# A Minibinder Against UPF0213 Protein SAMN05421784_10485, Swap by Swap

The target is UPF0213 protein SAMN05421784_10485, from Enterobacterales, and the binder is a 66-residue minibinder.

Target sequence: MNIKESNWYIYLIRTQSGSLYTGITTDISRRLMQHASGKGAKALRGKGPLILVYQSLVKDRETALKVEYRIKKLSKRQKERLIMLQPLCITTYLVTFGLSEKFLTQSVNP

Starting binder sequence: ESLVESIRRVLRRVLDEATSPESYIYPRMLWRILERAMRVEDPEERRRLQREFERVLREYERAQQQ

Modelled complex:
């Protein structure tokens, strides 16, 4: 119920086969437990063990949705580079490597 | 060329040379310097970041040669 928990997270999960799943949530731990118990994303059922390999705080829900959309379009190699680099801020990473385009330009702070 | 562009170019090279999980320490250090360099407007702080960048790069190159 804390105000600072109204923030959104982007995250990536690696499955047993090595594939990557991209999602957003307000509570990483709760969402991971849902996935592990089969109550989360249908695509992750039976794919365990599931390993959280990346997470980043994002400004709000609209930003989270846009980031999720853009990350899902990245190639496997691009996602692996992202994971290995572990950027603190995903939107800065996407802008830096020319991966954000106009979808993320609305994250200005007047 | 700007400090940000210099770090970006070096970071891309170091990432391409990374072959193991242990070799990602330097890309991560360079990325953190880059994040700060993108925000800095004070010339004195920019010069400190440039010195930090150069120090990390020298350590990386030394580690590559043994």
């Amino acid at each position: 119920m804390n105000i600072k928990e109204s923030n959104w997270y982007i995250y990536l999960i690696r499955t047993q086969s090595g594939s990557l799943y991209t999602g957003i949530t307000t509570d990483i731990s709760r969402r991971l437990m849902q996935h592990a118990s089969g109550k989360g994303a249908k695509a992750l059922r039976g794919k365990g063990p599931l390993i959280l390999v990346y997470q980043s705080l994002v400004k709000d829900r609209e930003t989270a949705l846009k980031v999720e959309y853009r990350i899902k379009k990245l190639s496997k190699r691009q996602k692996e580079r992202l994971i290995m680099l572990q950027p603190l801020c995903i939107t800065t990473y996407l802008v830096t490597f020319g991966l954000s385009e106009k979808f993320l330009t609305q994250s200005v702070n007047p | 060329e700007s400090l940000v562009e210099s770090i970006r170019r070096v970071l891309r090279r170091v990432l391409d040379e990374a072959t193991s999980p242990e070799s990602y320490i330097y890309p991560r250090m360079l990325w953190r310097i880059l994040e700060r360099a993108m925000r800095v407007e004070d010339p004195e702080e920019r010069r400190r970041l440039q010195r930090e960048f150069e120090r990390v790069l020298r350590e990386y190159e030394r580690a590559q040669q043994q």

Everything here was computed, not measured: a structure prediction model supplied the poses, and each binding change reflects how favorably it judged that variant's interface.

## Helix 2 beside Leu85 and Thr92

Round one was a single swap in the binder's second helix, Pro27 to Ala. The proline only grazed the target's Leu85. Tagged with Pro27 to Ala, the binder was predicted to bind the target about as before, so the starting design remained the current lead. Alanine grazed Leu85 in the same way. With so little contact on either side of the swap, a small effect is no surprise.

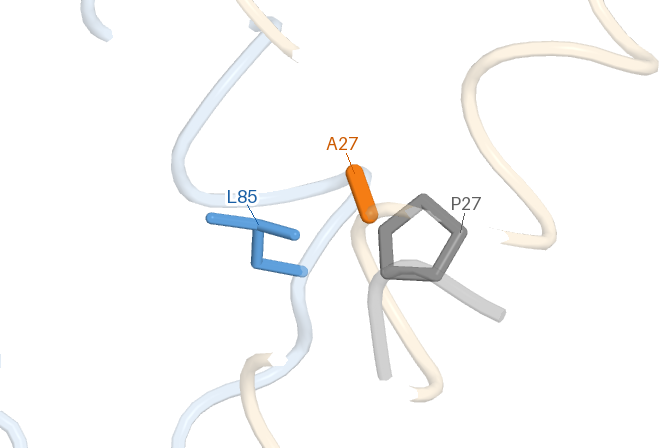
Pro27 to Ala beside the target's Leu85, with the old side chain in gray, the new one in orange and the target's residue in blue. Throughout, dashed lines are the polar contacts of just the one model drawn; the text counts only contacts that most of the models share.

Round two carried four swaps at once: Leu15 to Ala in helix 1, and Arg32 to Leu, Glu35 to Tyr and Met38 to Phe in helix 2. Before them, Leu15 lay against the target's Leu85 and Met38 against its Thr92. Arg32 lightly met Gln86 and Leu88, while Glu35 lightly met Leu88, Cys89 and Thr92. The quadruple variant was annotated as strongly affinity-lowering, by prediction, and was dropped. The model found no settled placement for it, so there are no new contacts to read. The set removed two charged side chains and shortened a greasy one, which may have hurt, but nothing here separates the four.

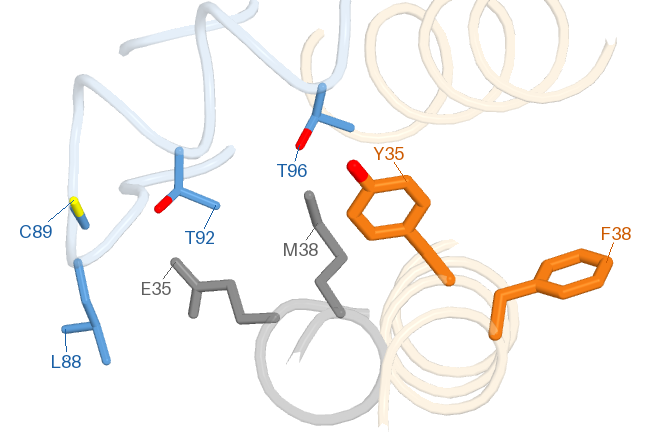
Met38 to Phe and Glu35 to Tyr, laid onto the earlier design's pose, near the target's Leu88, Cys89, Thr92 and Thr96.

Round three returned to the current lead and made one swap, Met38 to Gln. Methionine rested against the target's Thr92. For this mutation the predicted binding call was unchanged relative to the current lead, which stayed in place. Glutamine made only a light touch on Thr92. The likely reading is that methionine's greasy contact there was worth little.

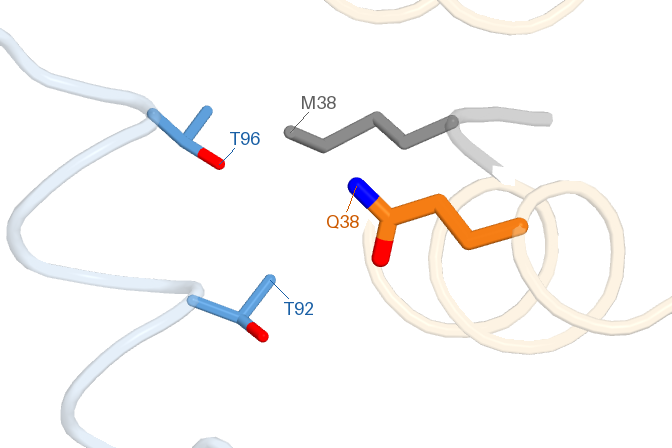
Met38 to Gln near the target's Thr92 and Thr96.

Round four was at the same position: Met38 to Tyr, again replacing a side chain that lay against Thr92. Judged against the current lead, this swap was predicted to confer improved binding, and it became the new lead. Tyrosine kept the Thr92 contact and added a hydrogen bond to the target's Thr96. That extra polar contact may have helped, since tyrosine has a hydroxyl and methionine does not.

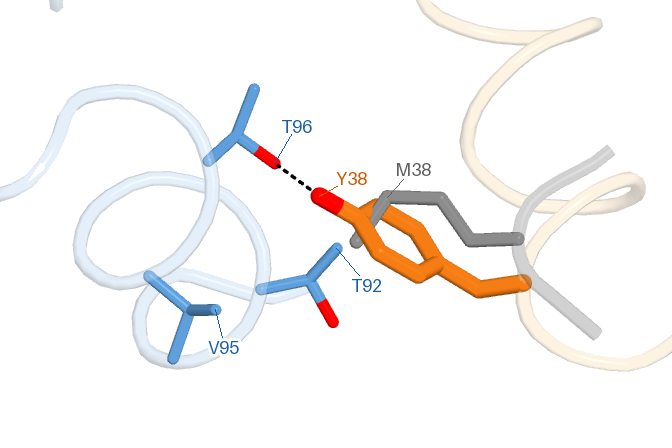
Met38 to Tyr near the target's Thr92, Val95 and Thr96.

## Helix 2 facing the Leu88 loop and the aromatic residues

Round five was Glu35 to Gln. In the current lead, Glu35 lay against the target's Leu88, and its side chain hydrogen-bonded to that residue's backbone. The predicted interface with glutamine was likely worse than the current lead's, and the swap was not kept. Gln35 only skimmed Thr92. Elsewhere, Leu15 moved from Arg81 to Met84 and Leu85, and the backbone of Asp16 gained a hydrogen bond to Arg77, but Pro21 lost Met84 and Tyr24 lost Leu85. Glutamine is nearly the same size as glutamate but uncharged, so the negative charge probably mattered at this spot.

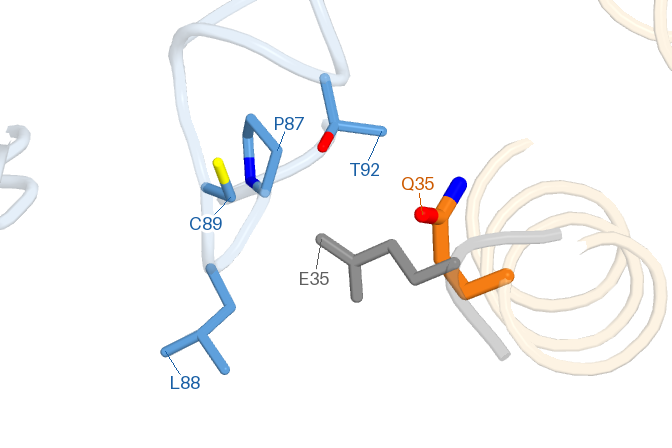
Glu35 to Gln near the target's Pro87, Leu88, Cys89 and Thr92.

Round six was Trp31 to Tyr. This tryptophan sat mid-helix and touched six target residues: Leu85, Pro87, Thr92, Tyr93, Thr96 and Phe97. Tagged with Trp31 to Tyr, the binder was predicted to bind the target less readily, and the lead did not change. Tyr31 held on to Leu85, Pro87, Tyr93 and Phe97 but let go of both threonines. Around it, Pro27 reached Met84, Arg32 hydrogen-bonded to the backbone of Leu85 and Tyr38 met Thr96, while Arg8, Leu15 and Pro21 each lost a contact. One inference is that tyrosine's polar hydroxyl suited this largely greasy surface poorly.

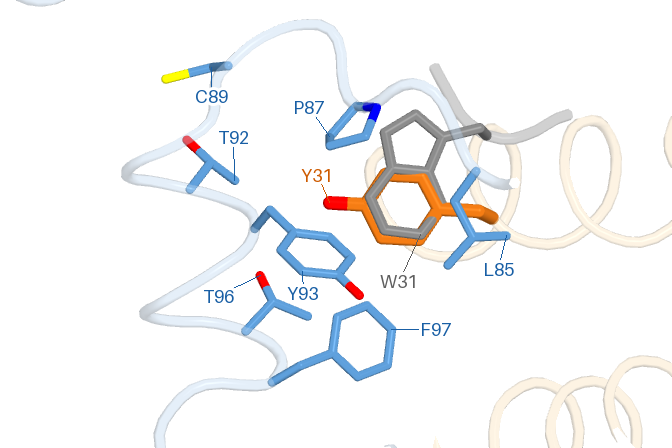
Trp31 to Tyr among the target's Leu85, Pro87, Cys89, Thr92, Tyr93, Thr96 and Phe97.

## From Arg81 across to Leu88

Round seven moved to helix 1 with Leu15 to Ile. Leucine lay against the target's Arg81 and Phe97. The variant was annotated as affinity-preserving, again a prediction, and the lead stood. Isoleucine kept both contacts and added Leu85. The two side chains are equally greasy and the same size, which fits a neutral result.

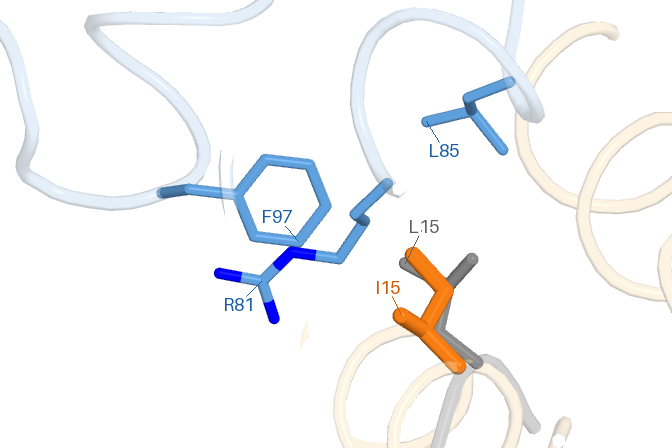
Leu15 to Ile near the target's Arg81, Leu85 and Phe97.

Round eight brought four swaps in helix 2: Arg28 to Phe, Arg32 to Lys, Leu34 to Phe and Glu35 to Lys. Arg28 lay against Leu85 and hydrogen-bonded to the backbone of Met84. Arg32 lightly met Leu85, Gln86 and Leu88, Leu34 lightly met Thr96, and Glu35 held Leu88 as before. For this set, the predicted binding call was heavily weakened relative to the current lead, and it was discarded. No dependable placement came out, so the new contacts are unknown. Removing one charge and reversing another may have contributed, but the blame cannot be divided.

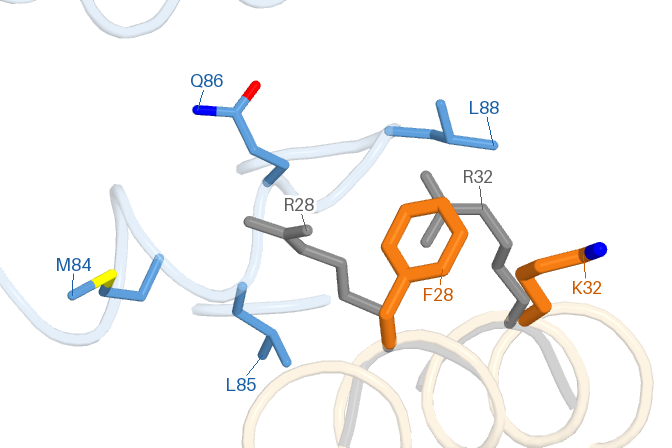
Arg28 to Phe and Arg32 to Lys, laid onto the earlier design's pose, near the target's Met84, Leu85, Gln86 and Leu88.

Round nine was Pro27 to Ile, at the position that had only grazed Leu85. Judged against the current lead, the swap was predicted to confer diminished binding, and it was left behind. Isoleucine grazed Leu85 too, so the direct contact does not explain the result. The changes lay elsewhere: Arg8 lost Thr96, Pro21 lost Met84 and Tyr24 lost Leu85, against one new hydrogen bond from Arg32 to the backbone of Leu85. Isoleucine is bulkier than alanine, which had been tolerated here, so its size may have disturbed the fit.

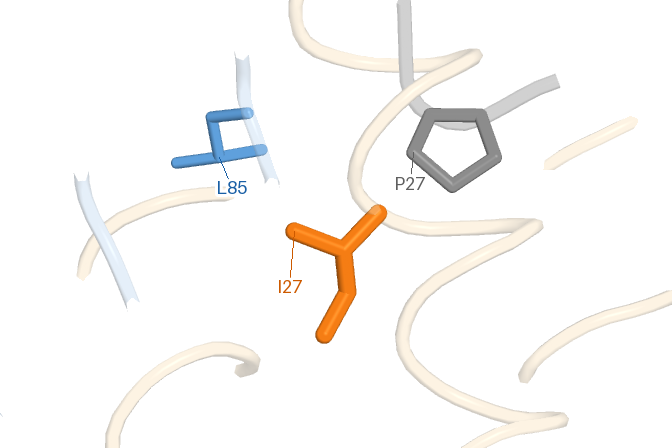
Pro27 to Ile beside the target's Leu85.

## Helix 1 along Arg81, Thr96 and Phe97

Round ten combined Arg8 to Met and Leu15 to Val in helix 1, Trp31 to Phe in helix 2, and Arg46 to Lys in helix 3. Arg8 lay against Thr96 and hydrogen-bonded to its backbone. Leu15 met Arg81 and Phe97, Trp31 spanned its six residues, and Arg46 had no steady contact with the target. The predicted interface was likely better than the current lead's, and all four swaps were carried forward. Met8 now met Val95 and Thr96, Val15 kept both its contacts, and Phe31 kept Leu85, Pro87, Thr92 and Tyr93. Lys46 still touched nothing steadily. Leu34 gained Thr92, while Tyr38 lost its hydrogen bond to Thr96. Greasy Met8 beside Val95 is a plausible benefit, but no single swap can be credited.

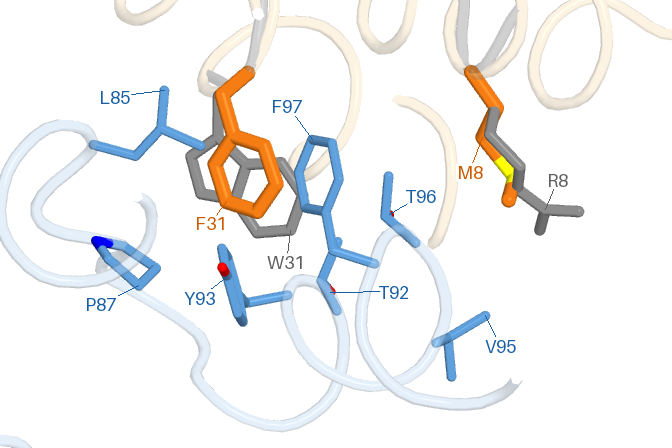
Arg8 to Met and Trp31 to Phe, with the old binder laid onto the new pose, near the target's Leu85, Pro87, Thr92, Tyr93, Val95, Thr96 and Phe97.

Round eleven was another set: Met8 to Lys, Arg12 to Ser, Val15 to Leu and Tyr24 to Val. Met8 touched Val95 and Thr96. Arg12 hydrogen-bonded to the backbone of Thr96 and lay on Phe97, Val15 met Arg81 and Phe97, and Tyr24 covered Met84 and Leu85. Tagged with these four, the binder was predicted to bind the target less readily, and the set was rejected. Lys8 kept only Thr96, Ser12 had no steady contact, Leu15 kept only Phe97 and Val24 kept only Met84. Tyr38 regained its hydrogen bond to Thr96, but Asp16 lost its salt bridge with Arg81, and Pro21 and Leu34 each lost a contact. Serine is much shorter than arginine, which may explain the contacts lost at position 12, though not how much each swap cost.

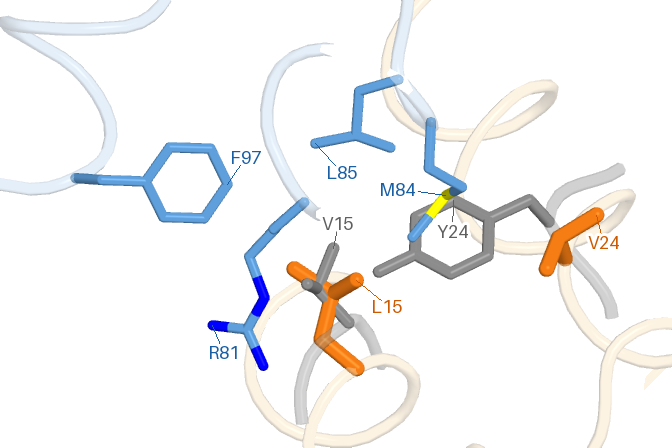
Val15 to Leu and Tyr24 to Val near the target's Arg81, Met84, Leu85 and Phe97.

Round twelve was Asp16 to Leu. The aspartate formed a salt bridge with the target's Arg81. The variant was annotated as affinity-enhancing, by prediction, and it became the new lead. Leu16 made only a faint contact with Arg81, and Val15 lost its contact with that residue as well. Fewer contacts do not explain a gain. Perhaps the salt bridge contributed little here.

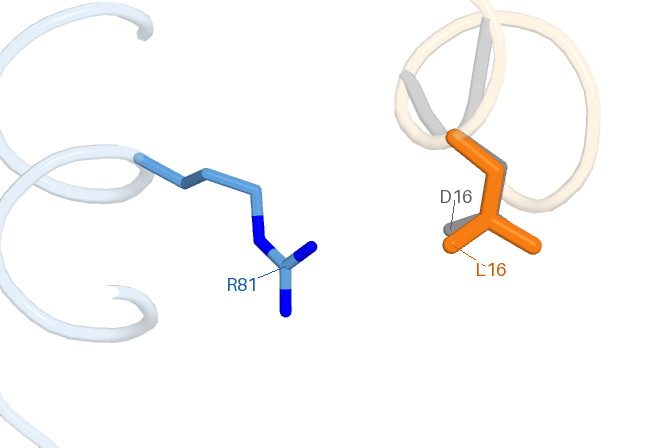
Asp16 to Leu, with the old binder laid onto the new pose, near the target's Arg81.

## The middle of helix 2, from Met84 to Thr96

Round thirteen was Leu34 to Val. In the current lead, Leu34 rested on the target's Thr92 and Thr96. For this mutation the predicted binding call was weakened relative to the current lead, which was retained. Valine lost Thr92 and only brushed Thr96. It is the smaller side chain, and probably fell short.

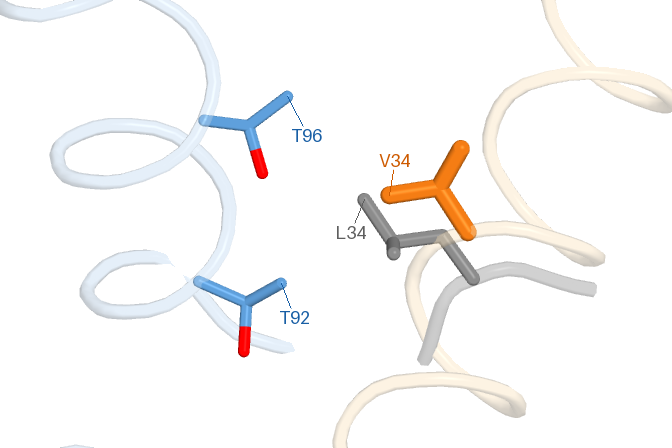
Leu34 to Val near the target's Thr92 and Thr96.

Round fourteen was Tyr24 to Glu, where the tyrosine covered Met84 and Leu85. Judged against the current lead, the swap was predicted to confer greatly diminished binding, and it went no further. Glu24 still met Met84 but not Leu85. Val15 picked up Leu85, and Leu34 lost Thr92. A negative charge beside two greasy side chains is the likely problem.

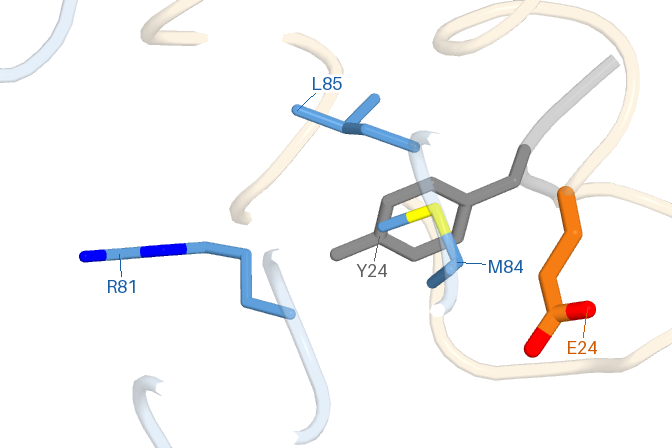
Tyr24 to Glu near the target's Arg81, Met84 and Leu85.

Round fifteen was Phe31 to Trp, restoring the starting residue within the newer design. Phe31 met Leu85, Pro87, Thr92 and Tyr93. The predicted interface was likely far worse than the current lead's, and phenylalanine stayed. Trp31 kept all four contacts and added Thr96 and Phe97, while Leu34 lost Thr92. More contacts did not mean a better prediction. The larger ring system may have crowded its neighbors.

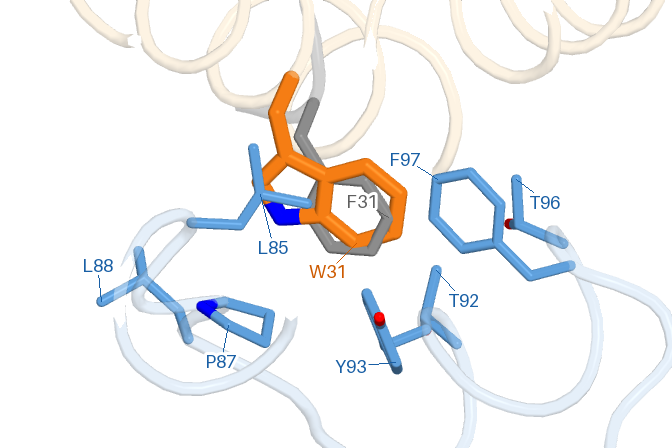
Phe31 to Trp among the target's Leu85, Pro87, Leu88, Thr92, Tyr93, Thr96 and Phe97.

Round sixteen was Phe31 to Leu, again starting from the four contacts of Phe31. Tagged with Phe31 to Leu, the binder was predicted to bind the target far less readily, and the lead held. The model could not place this variant with any assurance, so its contacts cannot be described. Leucine is greasy but has no aromatic ring, which this spot seems to need.

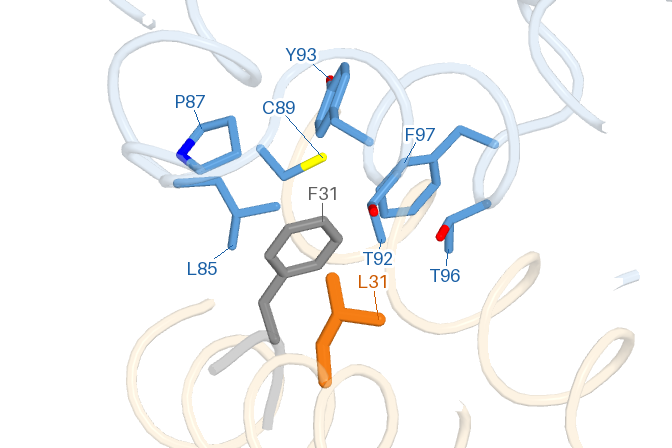
Phe31 to Leu, laid onto the earlier design's pose, near the target's Leu85, Pro87, Cys89, Thr92, Tyr93, Thr96 and Phe97.

## Position 38 and the Leu88–Cys89 loop

Round seventeen was Tyr38 to Val. The tyrosine now lay against the target's Thr92 and Val108. The variant was annotated as affinity-enhancing, as a prediction, and it became the new lead. Val38 made just a slight contact with Thr92, so the contacts do not explain the gain. Tyrosine had beaten methionine here in an earlier version of the binder, so the best choice may depend on the surrounding residues.

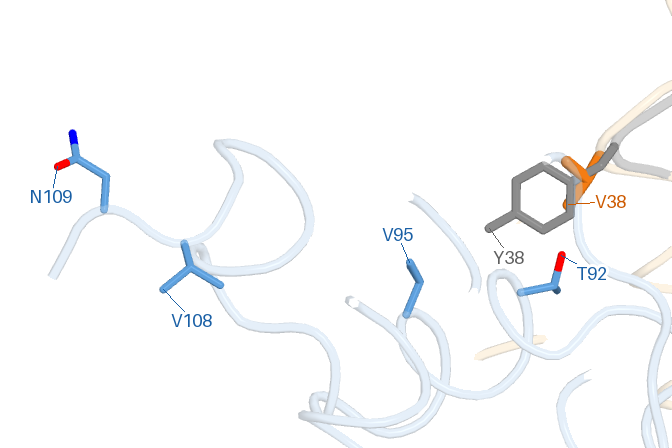
Tyr38 to Val near the target's Thr92, Val95, Val108 and Asn109.

Round eighteen was Glu35 to Tyr, this time alone. Glu35 lay against Leu88 and Cys89, and its side chain hydrogen-bonded to the backbone of both. For this mutation the predicted binding call was severely weakened relative to the current lead, and glutamate stayed. No trustworthy pose emerged. Tyrosine is bulkier and uncharged, so it probably could not stand in for glutamate.

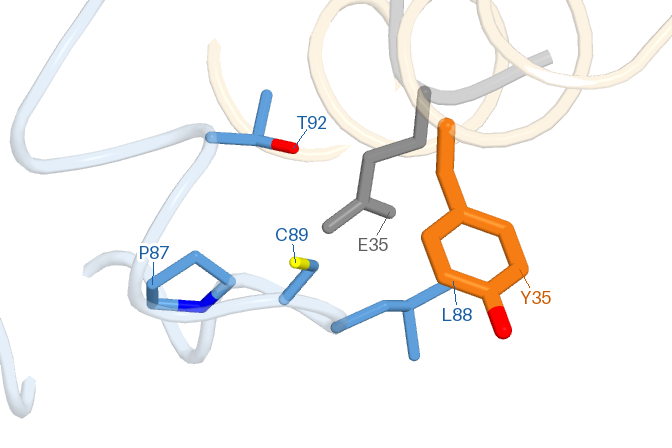
Glu35 to Tyr near the target's Pro87, Leu88, Cys89 and Thr92.

The lead after round seventeen was therefore the overall best, predicted to bind far better than the starting design. It differed by Arg8 to Met, Leu15 to Val, Asp16 to Leu, Trp31 to Phe, Met38 to Val and Arg46 to Lys.

Best binder sequence: ESLVESIMRVLRRVVLEATSPESYIYPRMLFRILERAVRVEDPEEKRRLQREFERVLREYERAQQQ

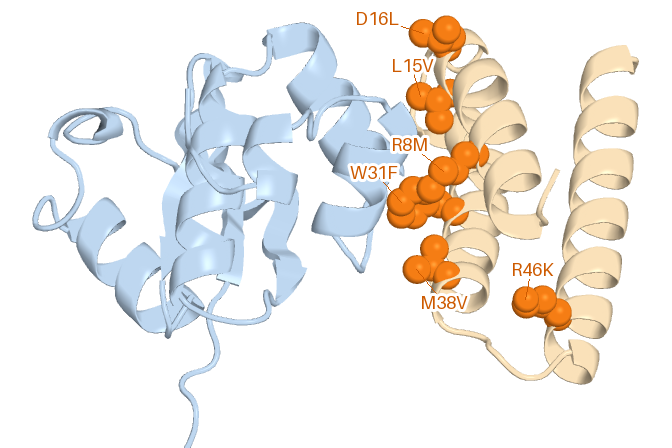
The whole final complex, with the target in pale blue, the binder in pale orange and the side chains that differ from the start as orange spheres.

## What this target wants from a binder

The predictions favor a helix 2 that lays a mostly greasy face along the target's Met84, Leu85, Pro87, Thr92, Tyr93 and Thr96. At its center, position 31 favors an aromatic side chain. In the later design phenylalanine clearly beat both tryptophan and leucine, although its first appearance came within a set. Position 34 favors leucine over the shorter valine. Position 24 favors tyrosine and should not carry a negative charge.

Position 35 favors glutamate, which holds the backbone of the Leu88–Cys89 loop. Glutamine was predicted to be worse and tyrosine far worse. Arg28 and Arg32 also reach backbone in the final model, at Met84 and Gln86, but they changed only within sets, so their individual worth is untested.

On helix 1, Arg12 holds the backbone of Thr96 and lies on Phe97, and it too was tested only in a set. Position 15 accepts leucine or isoleucine about equally, and valine sits there in the best design. Position 16 favors leucine over aspartate, despite the lost salt bridge. Methionine at position 8 came in with a successful set, so its own share is unknown.

At the edges, position 27 tolerates proline or alanine but not bulkier isoleucine. Position 38 is permissive, with valine the best in the latest setting. The broad caution is against swapping out Glu35, placing a negative charge near Met84 and Leu85, or assuming that a longer list of contacts means a better predicted binder.